The target is a bacterial PilZ domain-containing protein: MVLGIKSRGQPRAKVKWPVHIQTTRGSIYGVTTNVSTSGAYISCQEPSEVEGKLRVTIEVPHRRSLNIVARVVWHTVTTPNESTSGFGIGVKFAHISAKDRQLLKSLLAKHLERN

The starting binder is a nanobody, numbered sequentially along its chain: QVQLQESGGGSVQAGGSLRLSCVASGSTDKLMGTDWYRQAPGKQRELVAGIFGRDHLNYGDFVKGRFTISRDNAKNTVYLQMDSLKPEDTAVYYCAALFMDEGFNFPIYWGHGTQVTVSS

Predicted complex (target, then binder):
Amino acid sequence: MVLGIKSRGQPRAKVKWPVHIQTTRGSIYGVTTNVSTSGAYISCQEPSEVEGKLRVTIEVPHRRSLNIVARVVWHTVTTPNESTSGFGIGVKFAHISAKDRQLLKSLLAKHLERN
Amino acid sequence: QVQLQESGGGSVQAGGSLRLSCVASGSTDKLMGTDWYRQAPGKQRELVAGIFGRDHLNYGDFVKGRFTISRDNAKNTVYLQMDSLKPEDTAVYYCAALFMDEGFNFPIYWGHGTQVTVSS
Repeated sequence: MVLGIKSRGQPRAKVKWPVHIQTTRGSIYGVTTNVSTSGAYISCQEPSEVEGKLRVTIEVPHRRSLNIVARVVWHTVTTPNESTSGFGIGVKFAHISAKDRQLLKSLLAKHLERN
Repeated sequence: QVQLQESGGGSVQAGGSLRLSCVASGSTDKLMGTDWYRQAPGKQRELVAGIFGRDHLNYGDFVKGRFTISRDNAKNTVYLQMDSLKPEDTAVYYCAALFMDEGFNFPIYWGHGTQVTVSS
């Protein structure tokens, strides 16, 4: 059963932006699969220790980094008969500055208008 | 490919300072981040400091303001300034560079390491 995940209630842009996740044991790197003003799906190579609230940094190309406290709402686990590529987590933004949220909102609006 | 060369390690008395350098050579256009890790004998490798993307810095909890990571993009060099060194900082320090390839994989390239020894 997929845990309750906030989806499709807000527009999501399919953008691939680099991501850093700070953990107590080190850095986890990934890329967004899609982003909304309130959450993101992140593809990463090492999903271990990604639980609860995470310090997430999203690098927006040609702009700046978004610094976000996010809560993991679900993650995928690769089965033995699948590649290890495609690990992913869904996050809901718990804290994002007003400046960062406004930037994200404006970028998503421009992205969705072109589609 | 990318090659990483650490330098600046050595021996110092407790309370002293060292500045480590990590020079990247080769194709660096897809470089997403550079981290410093350390590993003491018999211990697991641990993150010391990192730079991700344009301006995001992070530090391991044990650093407590004693170390500063910085970058000189013109020289493809990342520095680790280590102040107020303690004997427990004795370890091999490794530079690790994170890339994003065209398939959105994140290969990590490691340097050979530089020894830091802090005597009491």

All structures and effects on binding described here are computed, not measured.

## Trial 1: F52I+G53W

Q: Can you tell me how predicted binding shifts, if at all, with F52I+G53W in the binder's CDR2 loop?

A: It shifts downward, so the starting design remains the parent. Binder F52 lies across target P18, V19, H20, Y29, T57 and E59, while G53 grazes target E59. The variant cannot be placed reliably. Losing the ring or crowding the glycine position could each be responsible.

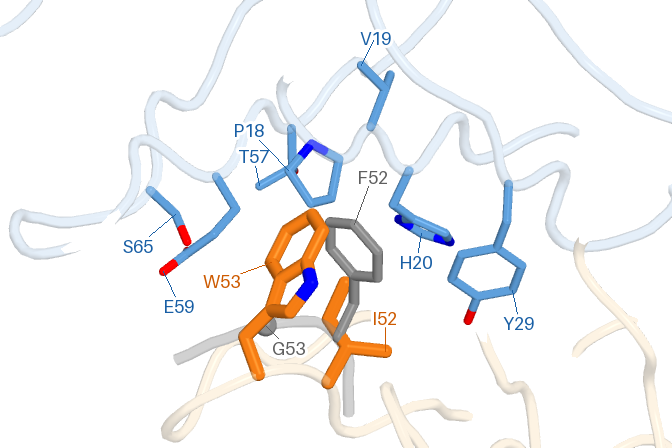
F52I+G53W, with old side chains gray, new ones orange, and target residues including P18, H20, Y29 and E59 blue. Here and below, any dashes link polar atoms that lie close in one sampled model; only those that persist from model to model count as bonds in the text.

## Trial 2: N105R+P107S

Q: Would N105R+P107S, in CDR3, be a step backward for this binder?

A: No, a predicted step forward, and this variant becomes the parent. Binder N105 only brushes target Q45, and P107, R105 and S107 have no lasting target partner. Binder F52 even loses its contact with target T57, so the contacts do not explain the gain.

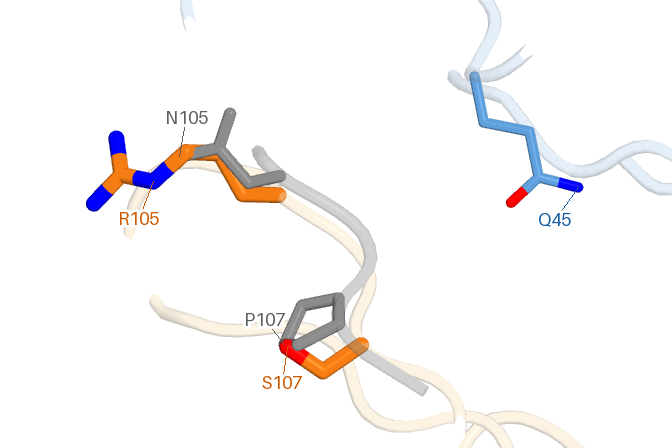
N105R+P107S, shown with target Q45.

## Trial 3: F106D

Q: If F106D went into the binder's CDR3, would the complex be more or less stable?

A: Far less stable in the prediction, so the parent stays. Binder F106 rests on target Y29 and G30, and with aspartate no convincing bound arrangement emerges. A short, charged side chain probably cannot cover this patch as a ring does, and is costly to bury.

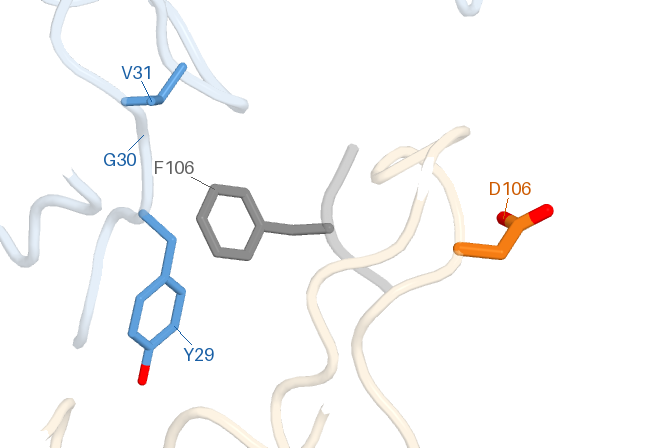
F106D laid onto the parent's pose, with target Y29, G30 and V31.

## Trial 4: H56D

Q: How does predicted binding shift, if at all, with H56D in CDR2?

A: It shifts sharply downward, and the mutation is dropped. Binder H56 leans on target T57 and hydrogen-bonds to both T57 and N67. The variant's placement is uncertain, but aspartate plausibly falls short because it has less reach and cannot donate hydrogen bonds.

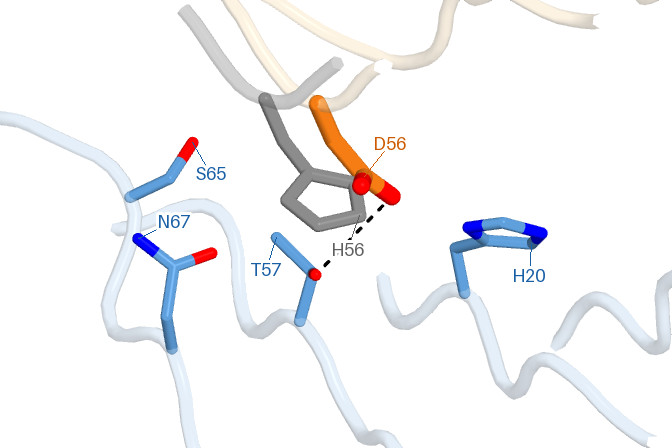
H56D, shown with target H20, T57, S65 and N67.

## Trial 5: F52L

Q: Would F52L set this binder back?

A: Yes, predicted binding worsens greatly, so F52 stays. In the parent, this CDR2 ring covers target P18, V19, H20 and Y29, whereas the leucine variant finds no dependable fit. Hydrophobicity alone seems insufficient, which suggests that these strands favor a broad, flat side chain.

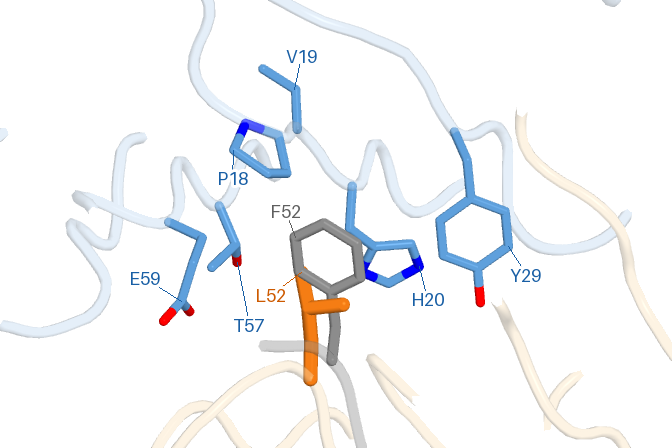
F52L, shown with target P18, V19, H20 and Y29.

## Trial 6: N58Y

Q: With N58Y in CDR2, would the complex be more or less stable?

A: Much more stable, as modelled, and this is the new parent. Binder N58 touches target Q22, whereas Y58 sits against target H20 and hydrogen-bonds to it. Binder H56 also gains packing and a hydrogen bond with that histidine. Tyrosine likely suits the site by offering both an aromatic surface and a polar tip.

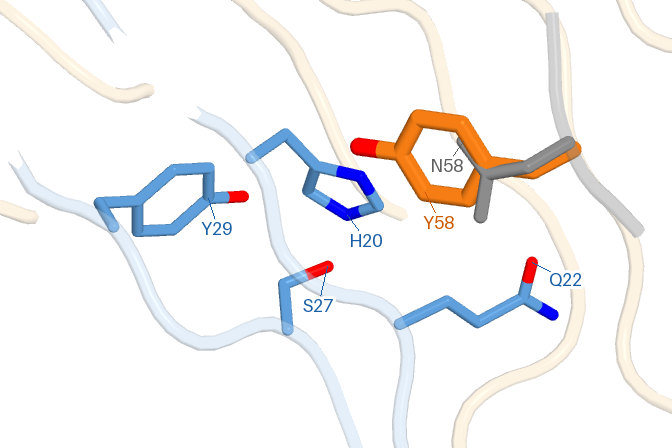
N58Y, shown with target H20, Q22, S27 and Y29.

## Trial 7: R54Y

Q: Could you say how binding is expected to shift with R54Y in CDR2?

A: It hardly shifts, and the parent is kept. Binder R54 contacts target E59, bonds to it through the backbone, and hydrogen-bonds to the backbone of target R63. Tyrosine merely skims E59, so those arginine contacts appear to add little overall.

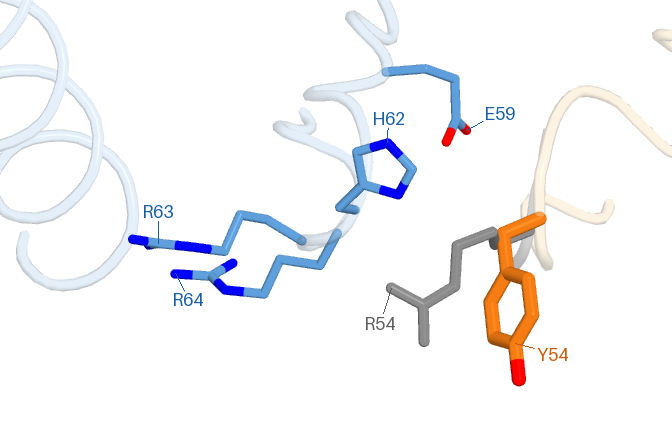
R54Y, shown with target E59, H62, R63 and R64.

## Trial 8: L98M

Q: Would L98M, in CDR3, be a step backward?

A: No, the prediction is more like standing still, so it is not adopted. Both hydrophobic side chains meet target Y29. Other contacts are traded with no net benefit: for example, binder F52 picks up target T57 and E59, while binder H56 loses its hydrogen bond to target H20.

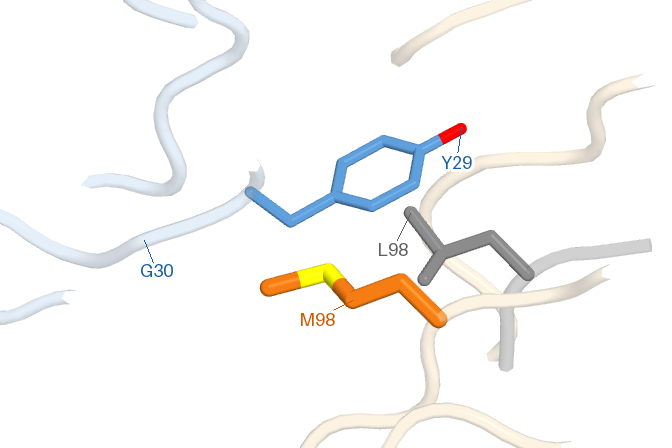
L98M, shown with target Y29 and G30.

## Trial 9: F104L

Q: If F104L went into CDR3, would the complex be more or less stable?

A: About equally stable by prediction, leaving the parent unchanged. Leucine lies against target K16 and V31 as phenylalanine does, and binder F106 adds a contact with V31. Unlike binder position 52, this one does not seem to need a ring.

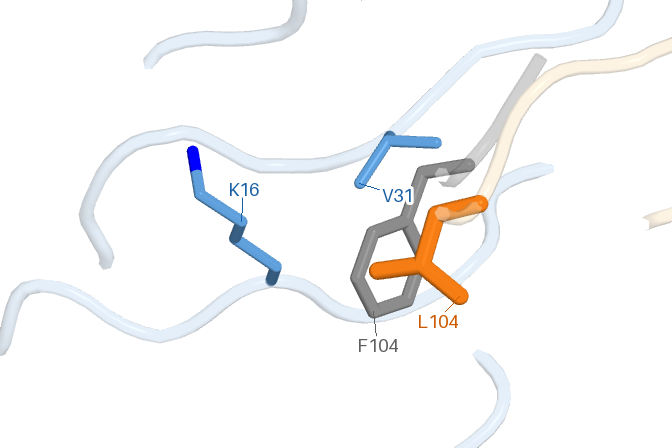
F104L, shown with target K16 and V31.

## Trial 10: D35S+F106N

Q: Which way, if any, does computed binding move with D35S+F106N, in CDR1 and CDR3?

A: Steeply downward, and both mutations are discarded. Binder D35 hydrogen-bonds to target S27 and Y29, and binder F106 covers target Y29 and G30. The variant's contacts are too uncertain to read. Losing the ring is a plausible cause, given F106D, but the shorter serine may also contribute.

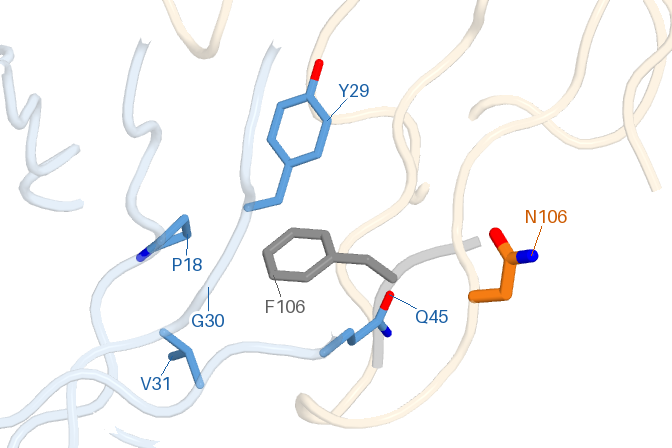
F106N laid onto the parent's pose, with target Y29, G30, V31 and Q45.

## Trial 11: D35E

Q: Would the binder lose ground with D35E?

A: No, it is predicted to stay level, and the parent stands. Glutamate keeps the hydrogen bonds to target S27 and Y29, so either carboxylate seems to serve. Binder framework residue Y37 loses its contacts with target G26 and S27, and binder Y58 its bond to target H20, at no evident cost.

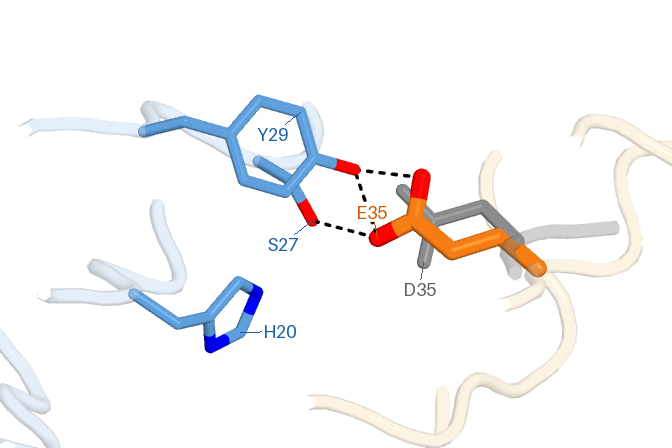
D35E, shown with target H20, S27 and Y29.

## Trial 12: F52V+D55N

Q: Would F52V+D55N, both in CDR2, make the complex more or less stable?

A: The modelled complex is far less stable, so neither is kept. Binder D55 hydrogen-bonds to target S65 but sits near the like charge of target E59. Asparagine removes that charge, while valine removes the ring over target P18, V19, H20 and Y29. No trustworthy placement results. F52L suggests that the missing ring is to blame, though the effect of D55N alone is unknown.

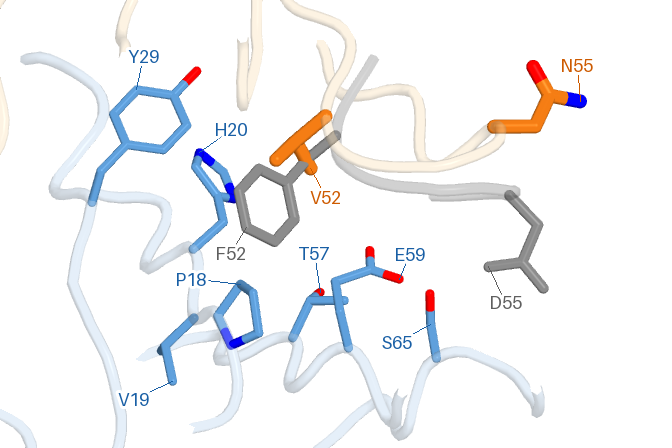
F52V+D55N, shown with target P18, H20, Y29, E59 and S65.

## Trial 13: L98A

Q: Can you tell me how predicted binding shifts with L98A?

A: It shifts upward, and the variant becomes the parent. Alanine, like leucine, touches target Y29. Binder F52 extends onto target T57 and E59, binder H56 trades its contacts with target H20 for a hydrogen bond to N67, and binder D55 loses its bond to target S65. Since methionine made no difference here, a smaller side chain may be what lets the surfaces settle together.

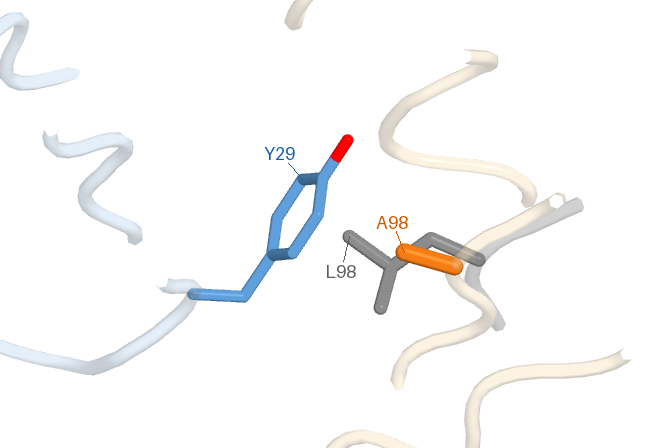
L98A, shown with target Y29.

## Trial 14: R54K+Y59I

Q: Would R54K+Y59I, in CDR2, be a step backward?

A: No, computed binding stands about still, and the pair is left out. Binder R54 bonds to the backbone of target R63, whereas K54 makes a backbone hydrogen bond to target E59. Binder Y59 has a backbone bond to target Q22, which I59 scarcely reaches. Neither original bond looks essential.

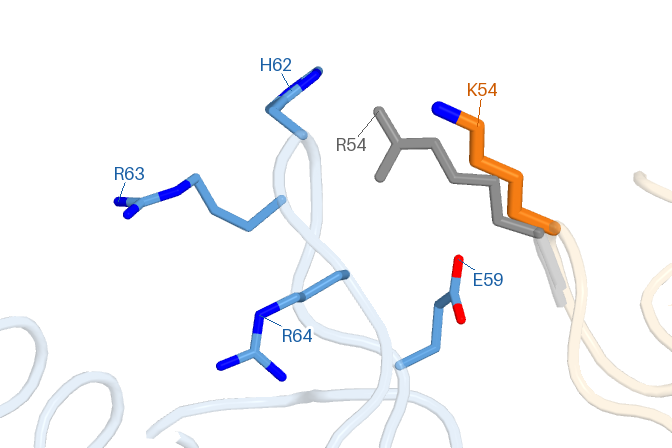
R54K, shown with target E59, H62, R63 and R64.

## Trial 15: Y59K

Q: If Y59K went into the binder, would the complex be more or less stable?

A: Its predicted stability is about the same, so the parent remains. Lysine preserves the backbone hydrogen bond to target Q22, and binder framework residue L47 gains a contact there. A bond made by the backbone need not depend on the side chain, which may explain the tolerance.

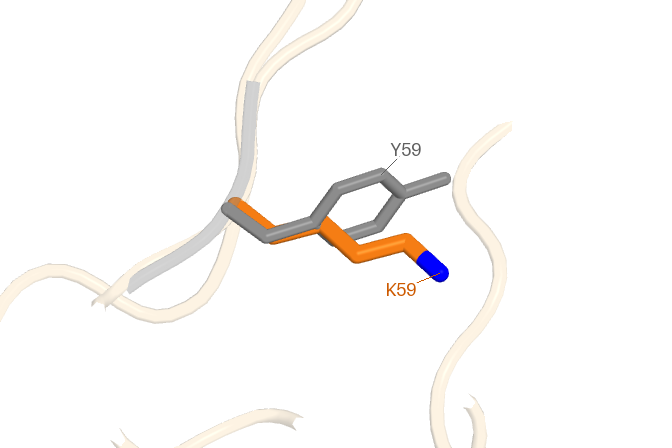
Y59K, with no target residue near enough to be drawn.

## Trial 16: F104Y

Q: Does modelled binding shift with the F104Y variant?

A: Not appreciably, and F104 is retained. Both rings rest against target K16 and V31. Tyrosine's hydroxyl finds no hydrogen-bond partner on the target, so it apparently has little to add.

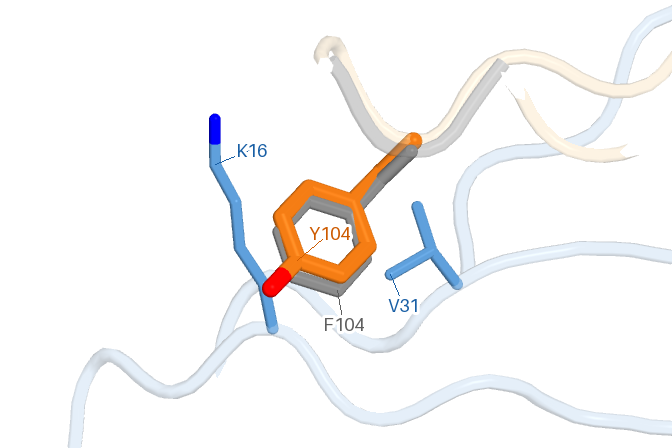
F104Y, shown with target K16 and V31.

## Trial 17: R105A

Q: Would R105A be a setback for this binder?

A: No, predicted binding holds steady, and R105 stays. The arginine only grazes target Q45, and alanine makes no persistent contact. The gain in trial 2 may therefore owe more to P107S, or to removing asparagine, than to arginine itself.

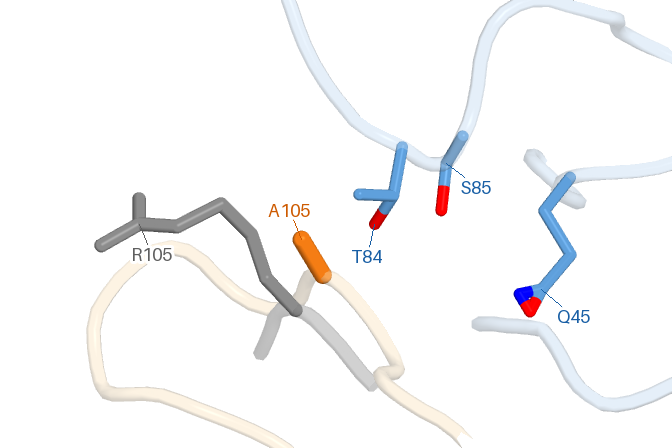
R105A, shown with target Q45, T84 and S85.

## Trial 18: F52Q

Q: With F52Q in the binder, would the complex be more or less stable?

A: Less stable, as computed, so it is not carried forward. Glutamine still meets target H20 and Y29, and hydrogen-bonds to the latter, but gives up P18, V19, T57 and E59. Binder D35 loses its bond to target Y29, and binder L47 and H56 lose packing on target G26 and T57, respectively. The new bond apparently cannot replace the ring's coverage.

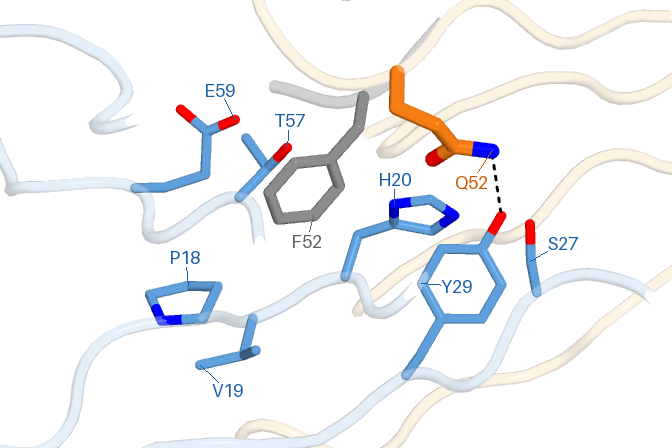
F52Q, shown with target P18, V19, H20, Y29, T57 and E59.

## Trial 19: F104D

Q: How does predicted binding shift, if at all, with F104D?

A: It barely moves, and the parent is unchanged. Aspartate keeps the ring's contacts with target K16 and V31. Leucine and tyrosine do too, so this binder position seems indifferent to chemistry, in contrast to nearby F106.

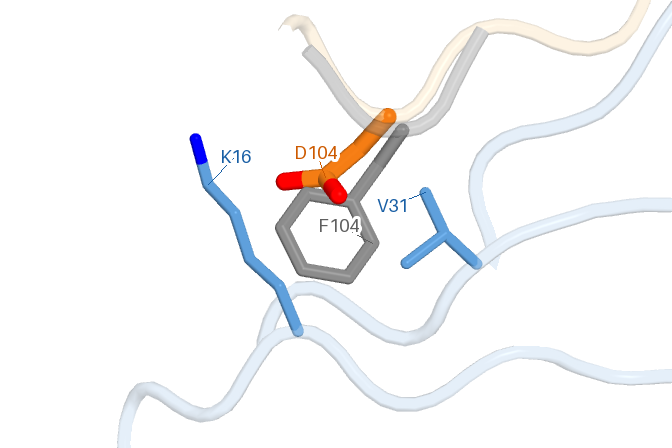
F104D, shown with target K16 and V31.

## What this target wants

The best design carries N58Y+L98A+N105R+P107S and is predicted to bind far better than the start, with a confidently modelled interface.

Its sequence is: QVQLQESGGGSVQAGGSLRLSCVASGSTDKLMGTDWYRQAPGKQRELVAGIFGRDHLYYGDFVKGRFTISRDNAKNTVYLQMDSLKPEDTAVYYCAAAFMDEGFRFSIYWGHGTQVTVSS

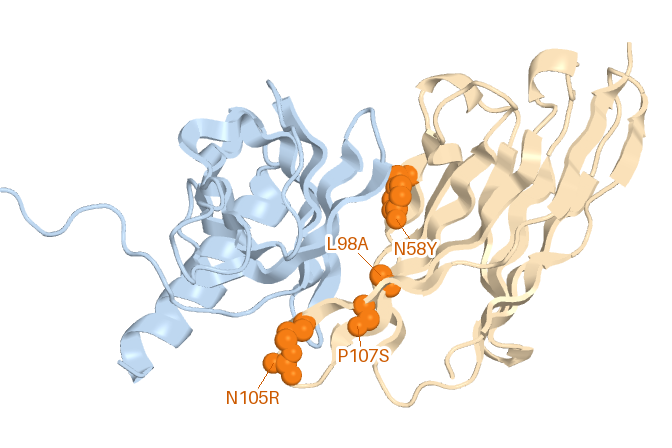
The whole final complex, with the target pale blue, the binder pale orange, and side chains that differ from the start as orange spheres.

The predictions favor a binder that lays rings across the target's strands around H20 and Y29. In the binder, that means phenylalanine at 52 to span the strands, phenylalanine at 106 over target Y29 and G30, tyrosine at 58 to pack and hydrogen-bond at target H20, and histidine at 56 to bond with target T57 and N67. Around these, the predictions favor a small alanine at 98 and accept either acidic residue at 35, facing target S27 and Y29. N105R+P107S is favored as a pair, although the arginine appears replaceable.

Binder positions 54, 59 and 104 tolerate the substitutions tried, with no predicted gain. The changes to avoid are swapping the ring at 52 for an aliphatic or polar side chain, and putting aspartate at 56 or a short polar residue at 106.